Designing a nanobody against an McjB C-terminal domain-containing protein

Our target was the microcin J25-processing protein McjB C-terminal domain-containing protein from Actinomycetes.

Target sequence: MSSPETLFAADRPPLSLRLAARLAVAVALPVAHLPPRRIRLLLSMVRRGAAPATYRQAQAARSAVITVSLTCAGKGCLPRSIATALLCRLHGRWPTWRTGVRTGPFGAHAWVEAEGRAVDEGEQVLAFRPLITVEPRRP

Starting nanobody, numbered sequentially rather than by an antibody scheme: EVQLVESGGGLVQPGGSLTLSCAASGFTVSDYPMAWYRQAPGKKRELVAFIYLDGRTEYMDSVKGRFTISRDNAKNSVYLQMNSLRAEDTAVYYCAALSLTTMESSWGQGTLVTVSS

Structure prediction before any mutation:
């Protein structure tokens, strides 16, 4: 009989991380309906005091968010990116949060970056020019 | 409901000027990336001009120096000033807005610009 720790490590994030991810998603879903300037302002306030996230931290947060939310696993890139950043914040960390635009074809996307790289995005993210960025504070 | 209404198209001789207007309703233009696209008969729709949230602008190469995109937040409108018009500028011009919350674009019905002698 596999232990609970082995099952969680093999198949799913730990229960505590899944519960934190659900909280982050519950906040991110309504925040994603705010005007872009208000999203930027809110995230800039929440980011205060957080250290930069590592790639692994941001990746784990993003994966946990996708695990607990069908919207964030699918087409909900904005709530996914917000929830990922909020989950990192609950652990004292902040990834770079971005939205951007592509002009052929005209479209928008939202994602997170850590250590100078987009987290678990395909190469298509390179076609998006950043428009709104909330990054960890640096000296 | 988001609506974009273009106006100002028409017939103009080469070397002439036109100003296209795009009146927006249902959203605030300063919150959204805005663009002008054009589509000539038998050709793909192409970006003409783009204005960022912070007011920076970008243009396709063939219109740089001749066209200017601008935004008037008080009138909730976007403009395209077209100078030194050429026959190759003949197209239907579309105003477009991109929602950063829904990730969807909204388009006007277009206004025809014909540059002919």
């Amino acid at each position: 009989m596999s232990s609970p720790e082995t099952l969680f490590a093999a198949d799913r994030p730990p229960l505590s991380l899944r519960l934190a991810a659900r909280l982050a998603v519950a906040v991110a879903l309504p925040v994603a309906h705010l005007p872009p300037r208000r999203i930027r302002l809110l995230l800039s306030m929440v980011r205060r005091g957080a250290a930069p996230a590592t790639y692994r931290q941001a990746q784990a947060a993003r994966s946990a968010v996708i695990t607990v939310s069908l919207t964030c696993a699918g087409k909900g890139c904005l709530p996914r990116s917000i929830a990922t950043a909020l989950l990192c914040r609950l652990h004292g960390r902040w990834p770079t949060w971005r939205t951007g635009v592509r002009t052929g074809p005209f479209g928008a996307h939202a994602w997170v970056e850590a250590e100078g790289r987009a987290v678990d995005e395909g190469e298509q993210v390179l076609a998006f020019r950043p428009l709104i960025t909330v990054e960890p504070r640096r000296p | 409901e988001v609506q974009l209404v273009e106006s100002g198209g028409g017939l103009v001789q080469p070397g002439g000027s036109l100003t296209l207007s795009c009146a927006a309703s249902g959203f605030t233009v300063s919150d959204y990336p805005m663009a002008w696209y054009r589509q000539a008969p038998g050709k793909k729709r192409e970006l003409v001009a783009f204005i960022y949230l912070d007011g920076r602008t970008e243009y396709m190469d063939s219109v740089k120096g001749r066209f200017t995109i601008s935004r008037d937040n008080a009138k909730n409108s976007v403009y395209l000033q077209m100078n030194s018009l050429r026959a190759e500028d003949t197209a239907v011009y579309y105003c477009a807005a991109l929602s950063l919350t829904t990730m969807e674009s909204s388009w006007g019905q277009g206004t025809l610009v014909t540059v002919s002698s």

All the structures here were predicted by computer, and every outcome was calculated at the modelled interface rather than measured.

1. We began with Leu53Val, in the binder's CDR2, and this candidate was predicted to bind far more weakly. Leucine had rested against the target's Ile132, whereas valine found no lasting partner. Elsewhere, binder Ser105 met target Phe106, and binder Thr101 left target Leu78. Valine is hydrophobic too, but shorter, so reach may have been the problem. The starting design remained our reference.

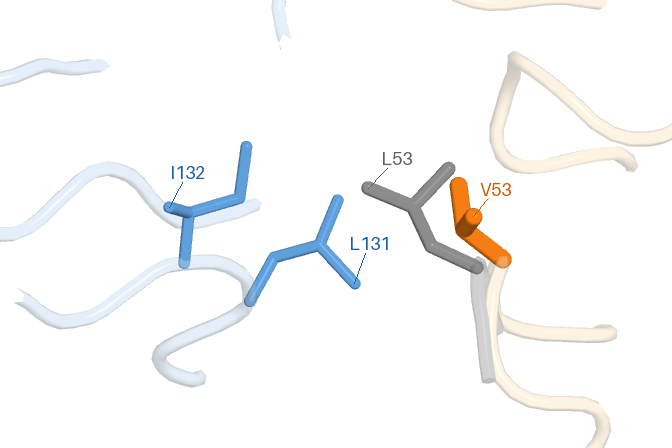
Leu53Val beside target Leu131 and Ile132, with the old side chain gray, the new one orange and target residues blue. Throughout, dashed lines are the polar contacts of just the one model drawn; the text goes by what most predictions agree on, which may be fewer bonds.

2. Phe50Ile, also in CDR2, came out ahead in the prediction. Phenylalanine had touched the target's Val101 and Phe106, and isoleucine kept only Phe106. Binder Tyr32 picked up target Pro36, while binder Thr101 lost target Leu78. The contacts alone did not explain the gain, though a smaller side chain may have fitted more comfortably. This candidate became the reference.

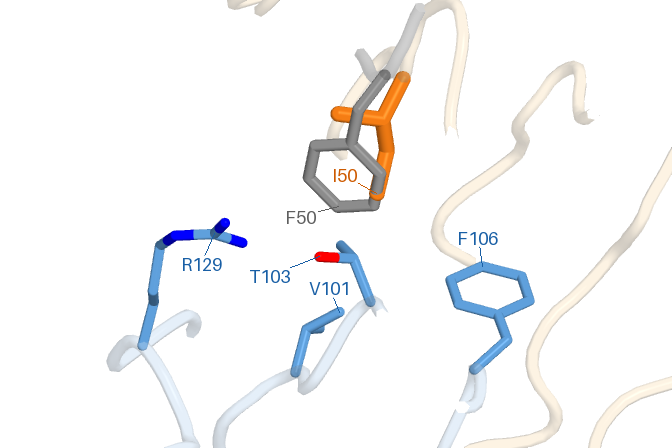
Phe50Ile with target Val101, Thr103, Phe106 and Arg129.

3. With Ile50 in place, Leu53Glu was predicted to destabilize the complex severely. In this reference, the binder's leucine lay against target Arg37. You might expect glutamate to pair with that arginine, but it only grazed target Leu131 and Ile132. It probably gave up useful packing without finding a partner for its charge, and Leu53 stayed.

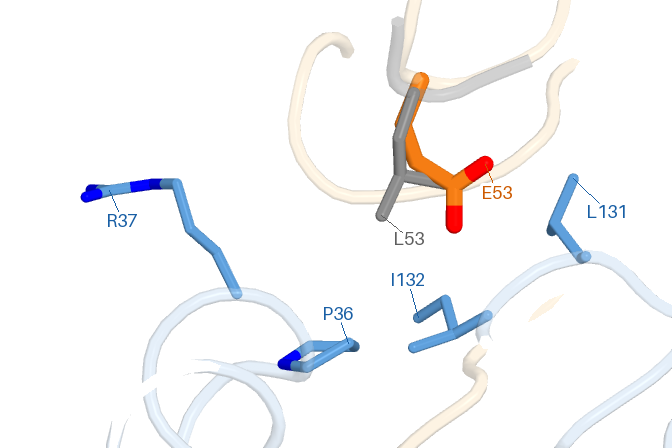
Leu53Glu with target Pro36, Arg37, Leu131 and Ile132.

4. Over in CDR3, Ser105Arg came out far behind in the prediction. Serine and arginine both contacted the target's Phe106, so the longer side chain gained no new partner, and binder Leu98 lost target Val101. A bulky, charged group may have disturbed the neighbouring hydrophobic packing. We kept the serine.

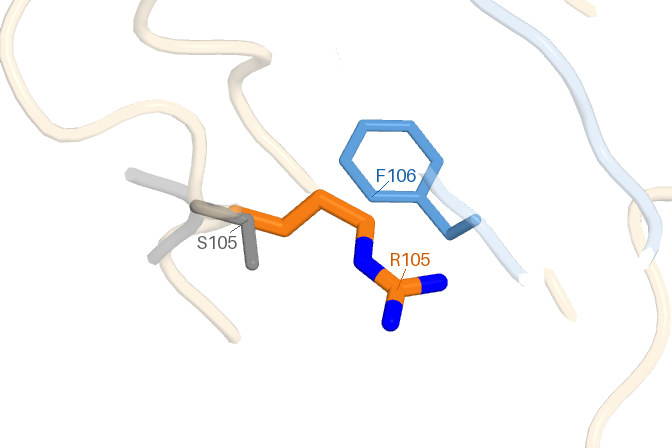
Ser105Arg beside target Phe106, with the old binder laid onto the new pose.

5. The CDR1 replacement Pro33Asn was predicted to impair binding greatly. Proline had sat against the target's Leu131. With asparagine, the nanobody could not be placed reliably on the target, leaving no new contacts to interpret. A polar amide plausibly suited this nonpolar spot poorly. The reference was unchanged.

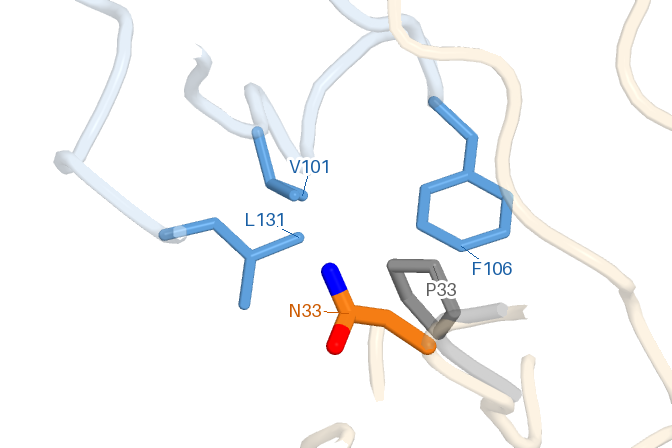
Pro33Asn laid onto the earlier design's pose, with target Val101, Phe106 and Leu131.

6. Leu98Asn, in CDR3, left predicted binding about the same. Leucine had spanned the target's Val101, Phe106, Gly107 and Ala108, while asparagine retained only Phe106. However, binder Leu100 now reached target Ala108, and binder Ser105 formed a hydrogen bond to the backbone of target Phe106. Those neighbours may have made up the loss. With no clear gain, Leu98 stayed.

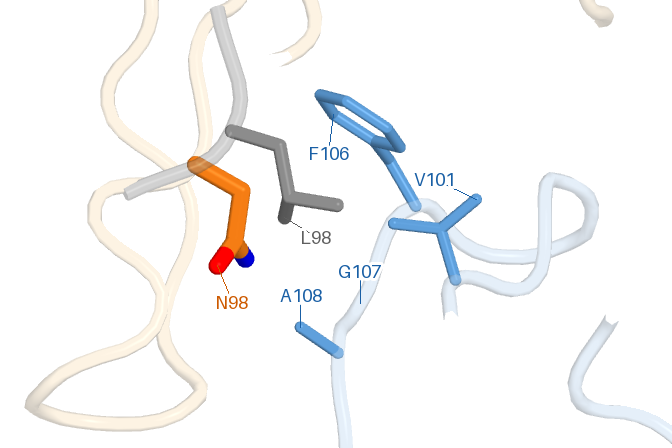
Leu98Asn with target Val101, Phe106, Gly107 and Ala108.

7. Leu53Val came up again, now alongside Ile50, and the prediction put it far behind the reference. Leucine's packing against target Arg37 dwindled to a glancing touch, although binder Thr101 gained target His33. Seeing the same result in both backgrounds strengthened the inference that this position needed leucine's length or shape. The replacement was dropped.

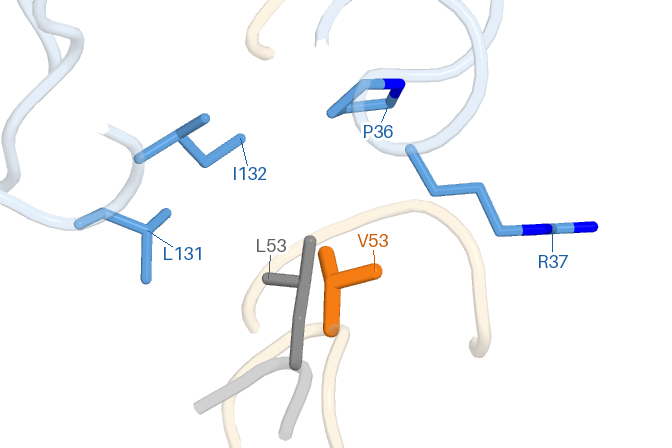
Leu53Val with target Pro36, Arg37, Leu131 and Ile132.

8. Back in CDR3, Leu98Arg was predicted to destabilize the complex greatly. Leucine had covered the target's Val101 and the loop from Phe106 to Ala108, but the arginine candidate gave no trustworthy arrangement of the complex. Since neutral asparagine had been tolerated, length or charge seemed a likelier cause than polarity alone. We retained leucine.

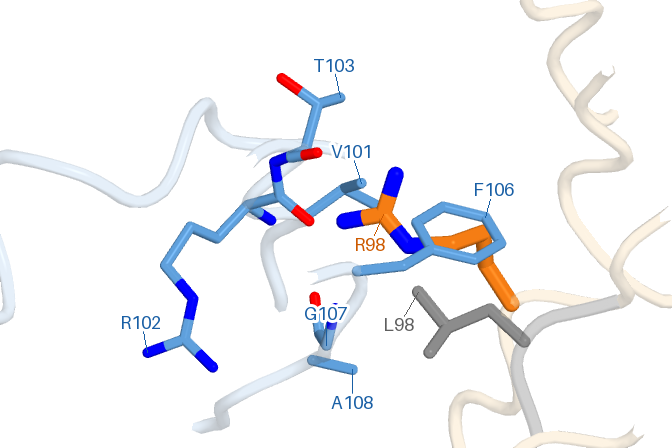
Leu98Arg laid onto the earlier design's pose, with target Val101, Arg102, Thr103, Phe106, Gly107 and Ala108.

9. With Leu98Lys at the same position, the nanobody was predicted to bind much more weakly. Yet lysine kept all of leucine's partners and added a hydrogen bond to the backbone of target Phe106. Binder Tyr52 also gained target Arg129, and binder Thr101 regained target Leu78. These contacts did not explain the result. The cost of stripping water from a charged group might, and would fit arginine too. Leu98 stayed again.

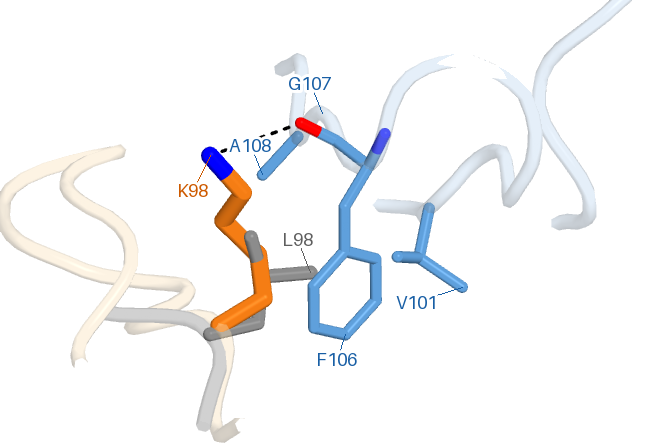
Leu98Lys with target Val101, Phe106, Gly107 and Ala108.

10. Ile50Met, in CDR2, came out roughly level with the reference in the prediction. Methionine preserved isoleucine's contact with the target's Phe106 and extended to Thr103. The position apparently accepted either a branched or a flexible nonpolar chain, but the extra reach brought no clear benefit, so we carried on with isoleucine.

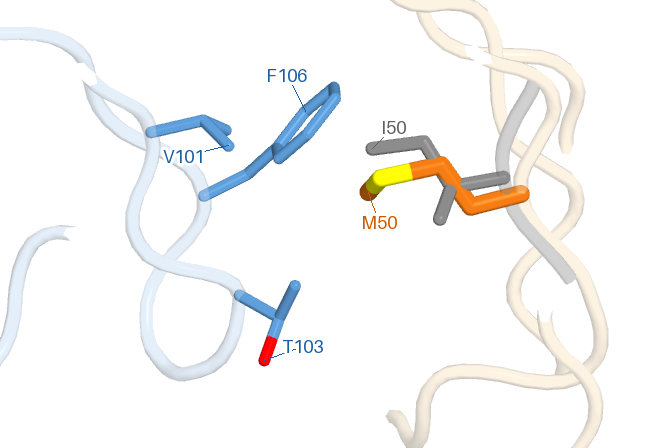
Ile50Met with target Val101, Thr103 and Phe106.

11. In CDR1, Asp31Phe made little difference to predicted binding. Aspartate had only brushed the target's Pro35, Pro36 and Arg37, while phenylalanine settled against Pro35 and Arg37. Binder Thr101 also gained contact with target His33 and a hydrogen bond to the backbone of target Leu34. Perhaps the new packing merely offset the loss of a negative charge near arginine. Asp31 was retained.

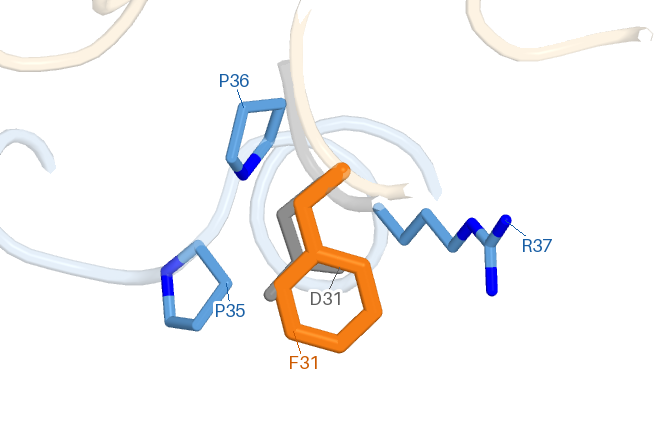
Asp31Phe with target Pro35, Pro36 and Arg37.

12. Next door in CDR1, Tyr32Lys was predicted to improve binding. Tyrosine had leaned on the target's Pro36, whereas lysine made no persistent contact with the target. Meanwhile, binder Thr101 recovered its packing against target Leu78. The benefit may therefore have been indirect, with removal of the ring letting CDR3 settle differently. This candidate, carrying Lys32 and Ile50, became the reference.

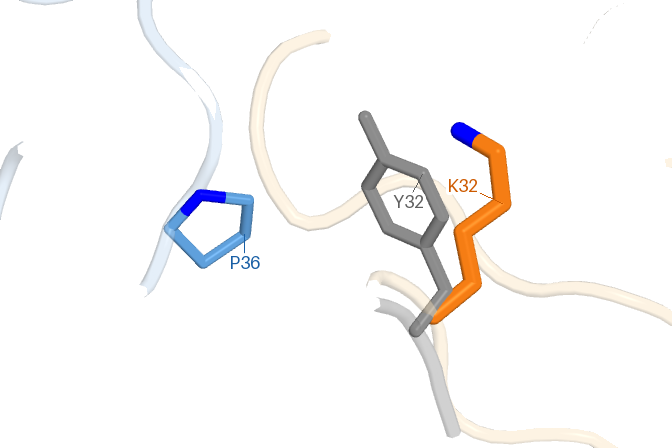
Tyr32Lys beside target Pro36.

13. The CDR2 candidate Tyr52Gly was predicted to bind more weakly. Tyrosine had covered the target's Val101 and Leu131, and glycine, having no side chain, scarcely reached Leu131. The binder's Pro33, Ile50 and Leu53 gained contacts with target Leu131, Val101 and Ile132, respectively, but these apparently could not replace the ring. Glycine may also have loosened the loop. We kept Tyr52.

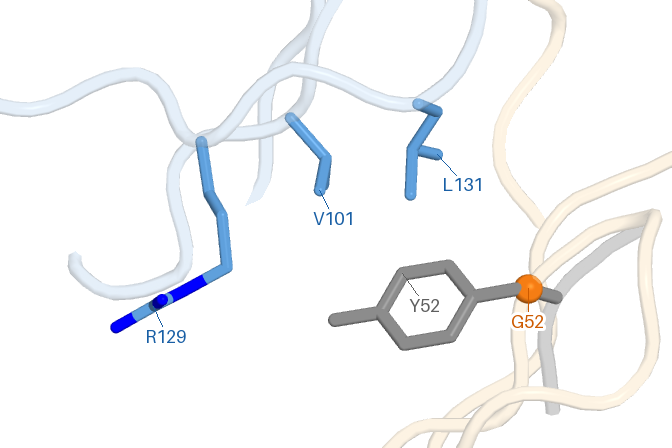
Tyr52Gly with target Val101, Arg129 and Leu131.

14. Ile50Phe restored the original CDR2 residue and came out behind in the prediction. The ring touched the target's Val101 and Thr103 as well as isoleucine's partner, Phe106. Binder Leu53 gained target Leu131, but binder Tyr52 lost target Val101, suggesting that the rings competed for space. This agreed with the earlier comparison of these side chains, and Ile50 stayed.

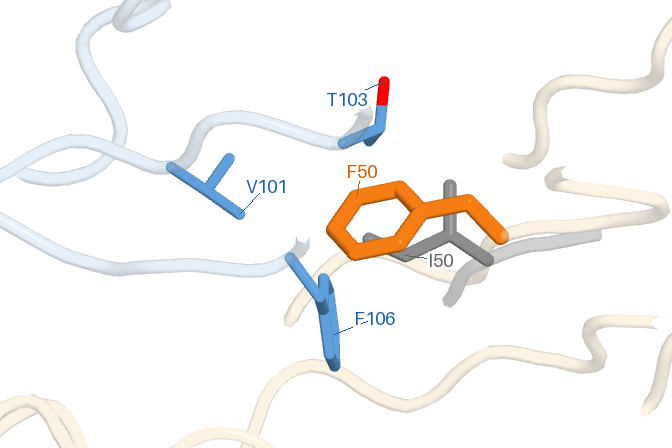
Ile50Phe with target Val101, Thr103 and Phe106.

15. Met103Leu, in CDR3, was predicted to impair binding. Methionine had nestled among the target's Cys77, Leu78, Ala108 and His109, between a helix and a strand. Leucine held only Cys77 and Ala108, although binder Glu58 gained packing against target Arg129. Methionine's longer, unbranched chain probably followed this surface in a way leucine could not. The reference kept Met103.

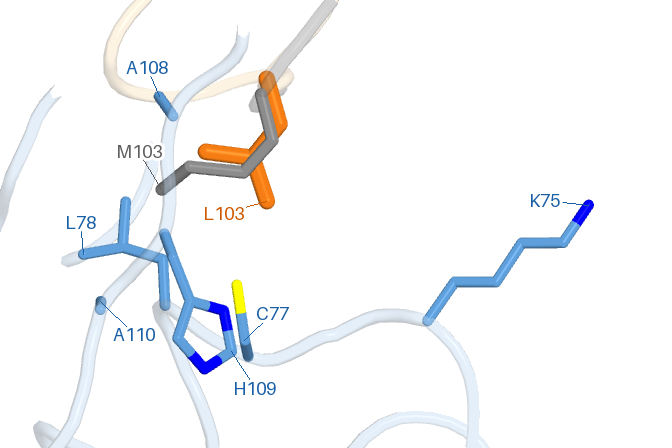
Met103Leu with target Lys75, Cys77, Leu78, Ala108, His109 and Ala110.

16. Returning to CDR1, we came to Pro33Leu, which was predicted to stabilize the complex. In the reference, proline only skimmed the target's Val101, Phe106 and Leu131. Leucine packed against Val101 and Leu131, while the binder's Tyr52 and Leu98 gave up their contacts with Val101. It seemed to fill the space over these hydrophobic strand residues more effectively. Leu33 joined Lys32 and Ile50 in the new reference.

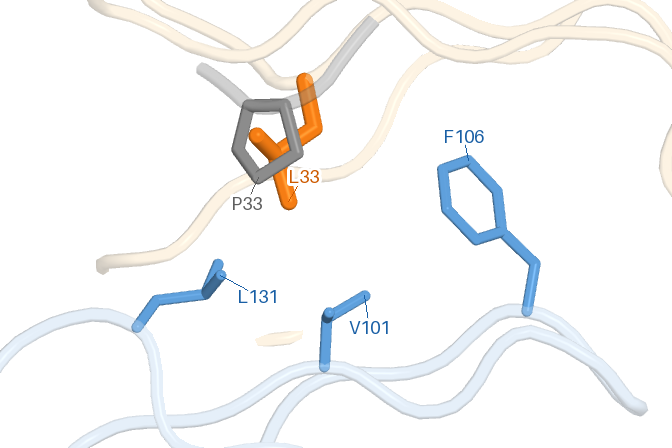
Pro33Leu with target Val101, Phe106 and Leu131.

17. At that same position, Leu33Phe fell far behind in the prediction. Phenylalanine kept the target's Leu131 but lost Val101, which binder Leu98 regained. In CDR3, Leu100 also lost target Leu131, and Thr101 lost target Pro36 and Leu78. The larger, rigid ring may have pushed that part of the binder loop away. Leu33 stayed.

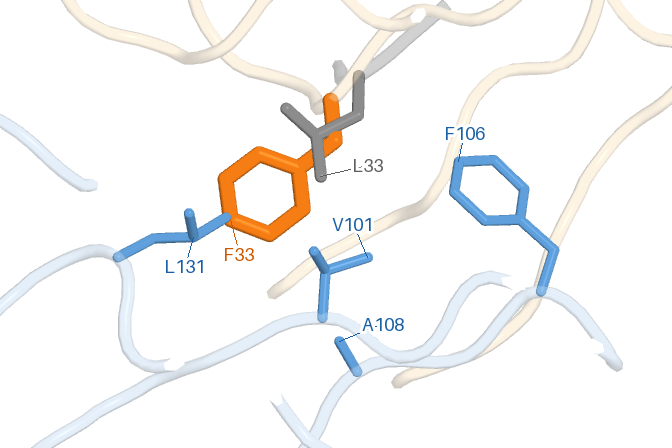
Leu33Phe with target Val101, Phe106, Ala108 and Leu131.

The best design overall was therefore candidate 16, combining Tyr32Lys, Pro33Leu and Phe50Ile. It was predicted to bind far more tightly than the starting nanobody, and its interface was modelled with confidence.

Final sequence: EVQLVESGGGLVQPGGSLTLSCAASGFTVSDKLMAWYRQAPGKKRELVAIIYLDGRTEYMDSVKGRFTISRDNAKNSVYLQMNSLRAEDTAVYYCAALSLTTMESSWGQGTLVTVSS

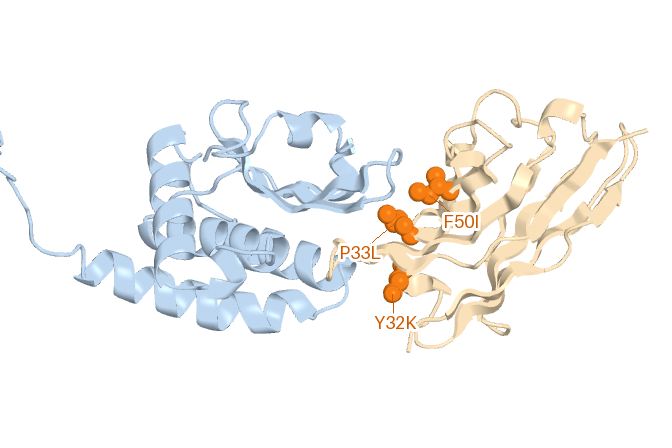
The whole final complex, with the target pale blue, the binder pale orange and the side chains changed by Tyr32Lys, Pro33Leu and Phe50Ile as orange spheres.

So what did this target want from a binder? The predictions favored a closely fitted, mostly hydrophobic surface. The target's Phe106 was surrounded by the binder's Ala35, Ile50, Ala96 and Leu98, together with framework Tyr37 and Trp107. Target Leu131 was covered by binder Leu33, Tyr52 and Leu100, and target Pro36 by binder Leu53, Leu100 and Thr101. Among the polar contacts, binder Tyr37 formed a hydrogen bond to the backbone of target Thr103, while target Arg129 made a hydrogen bond with binder Tyr52 and a salt bridge with binder Glu58. Several of these binder positions were never varied, so their roles rested on the modelled structure alone.

Where binder side chains were compared, the predictions favored leucine at 33, isoleucine or methionine at 50, tyrosine over glycine at 52, leucine at 53 and methionine over leucine at 103. Position 98 did best with an uncharged residue, either leucine or asparagine, and position 32 preferred lysine to tyrosine, probably indirectly. The predictions argued against long, positively charged side chains at 98 and 105, valine or glutamate at 53, asparagine at 33, and phenylalanine at 33 or 50. Added contacts were an unreliable guide to predicted binding, and suitable size, shape and charge appeared to matter more.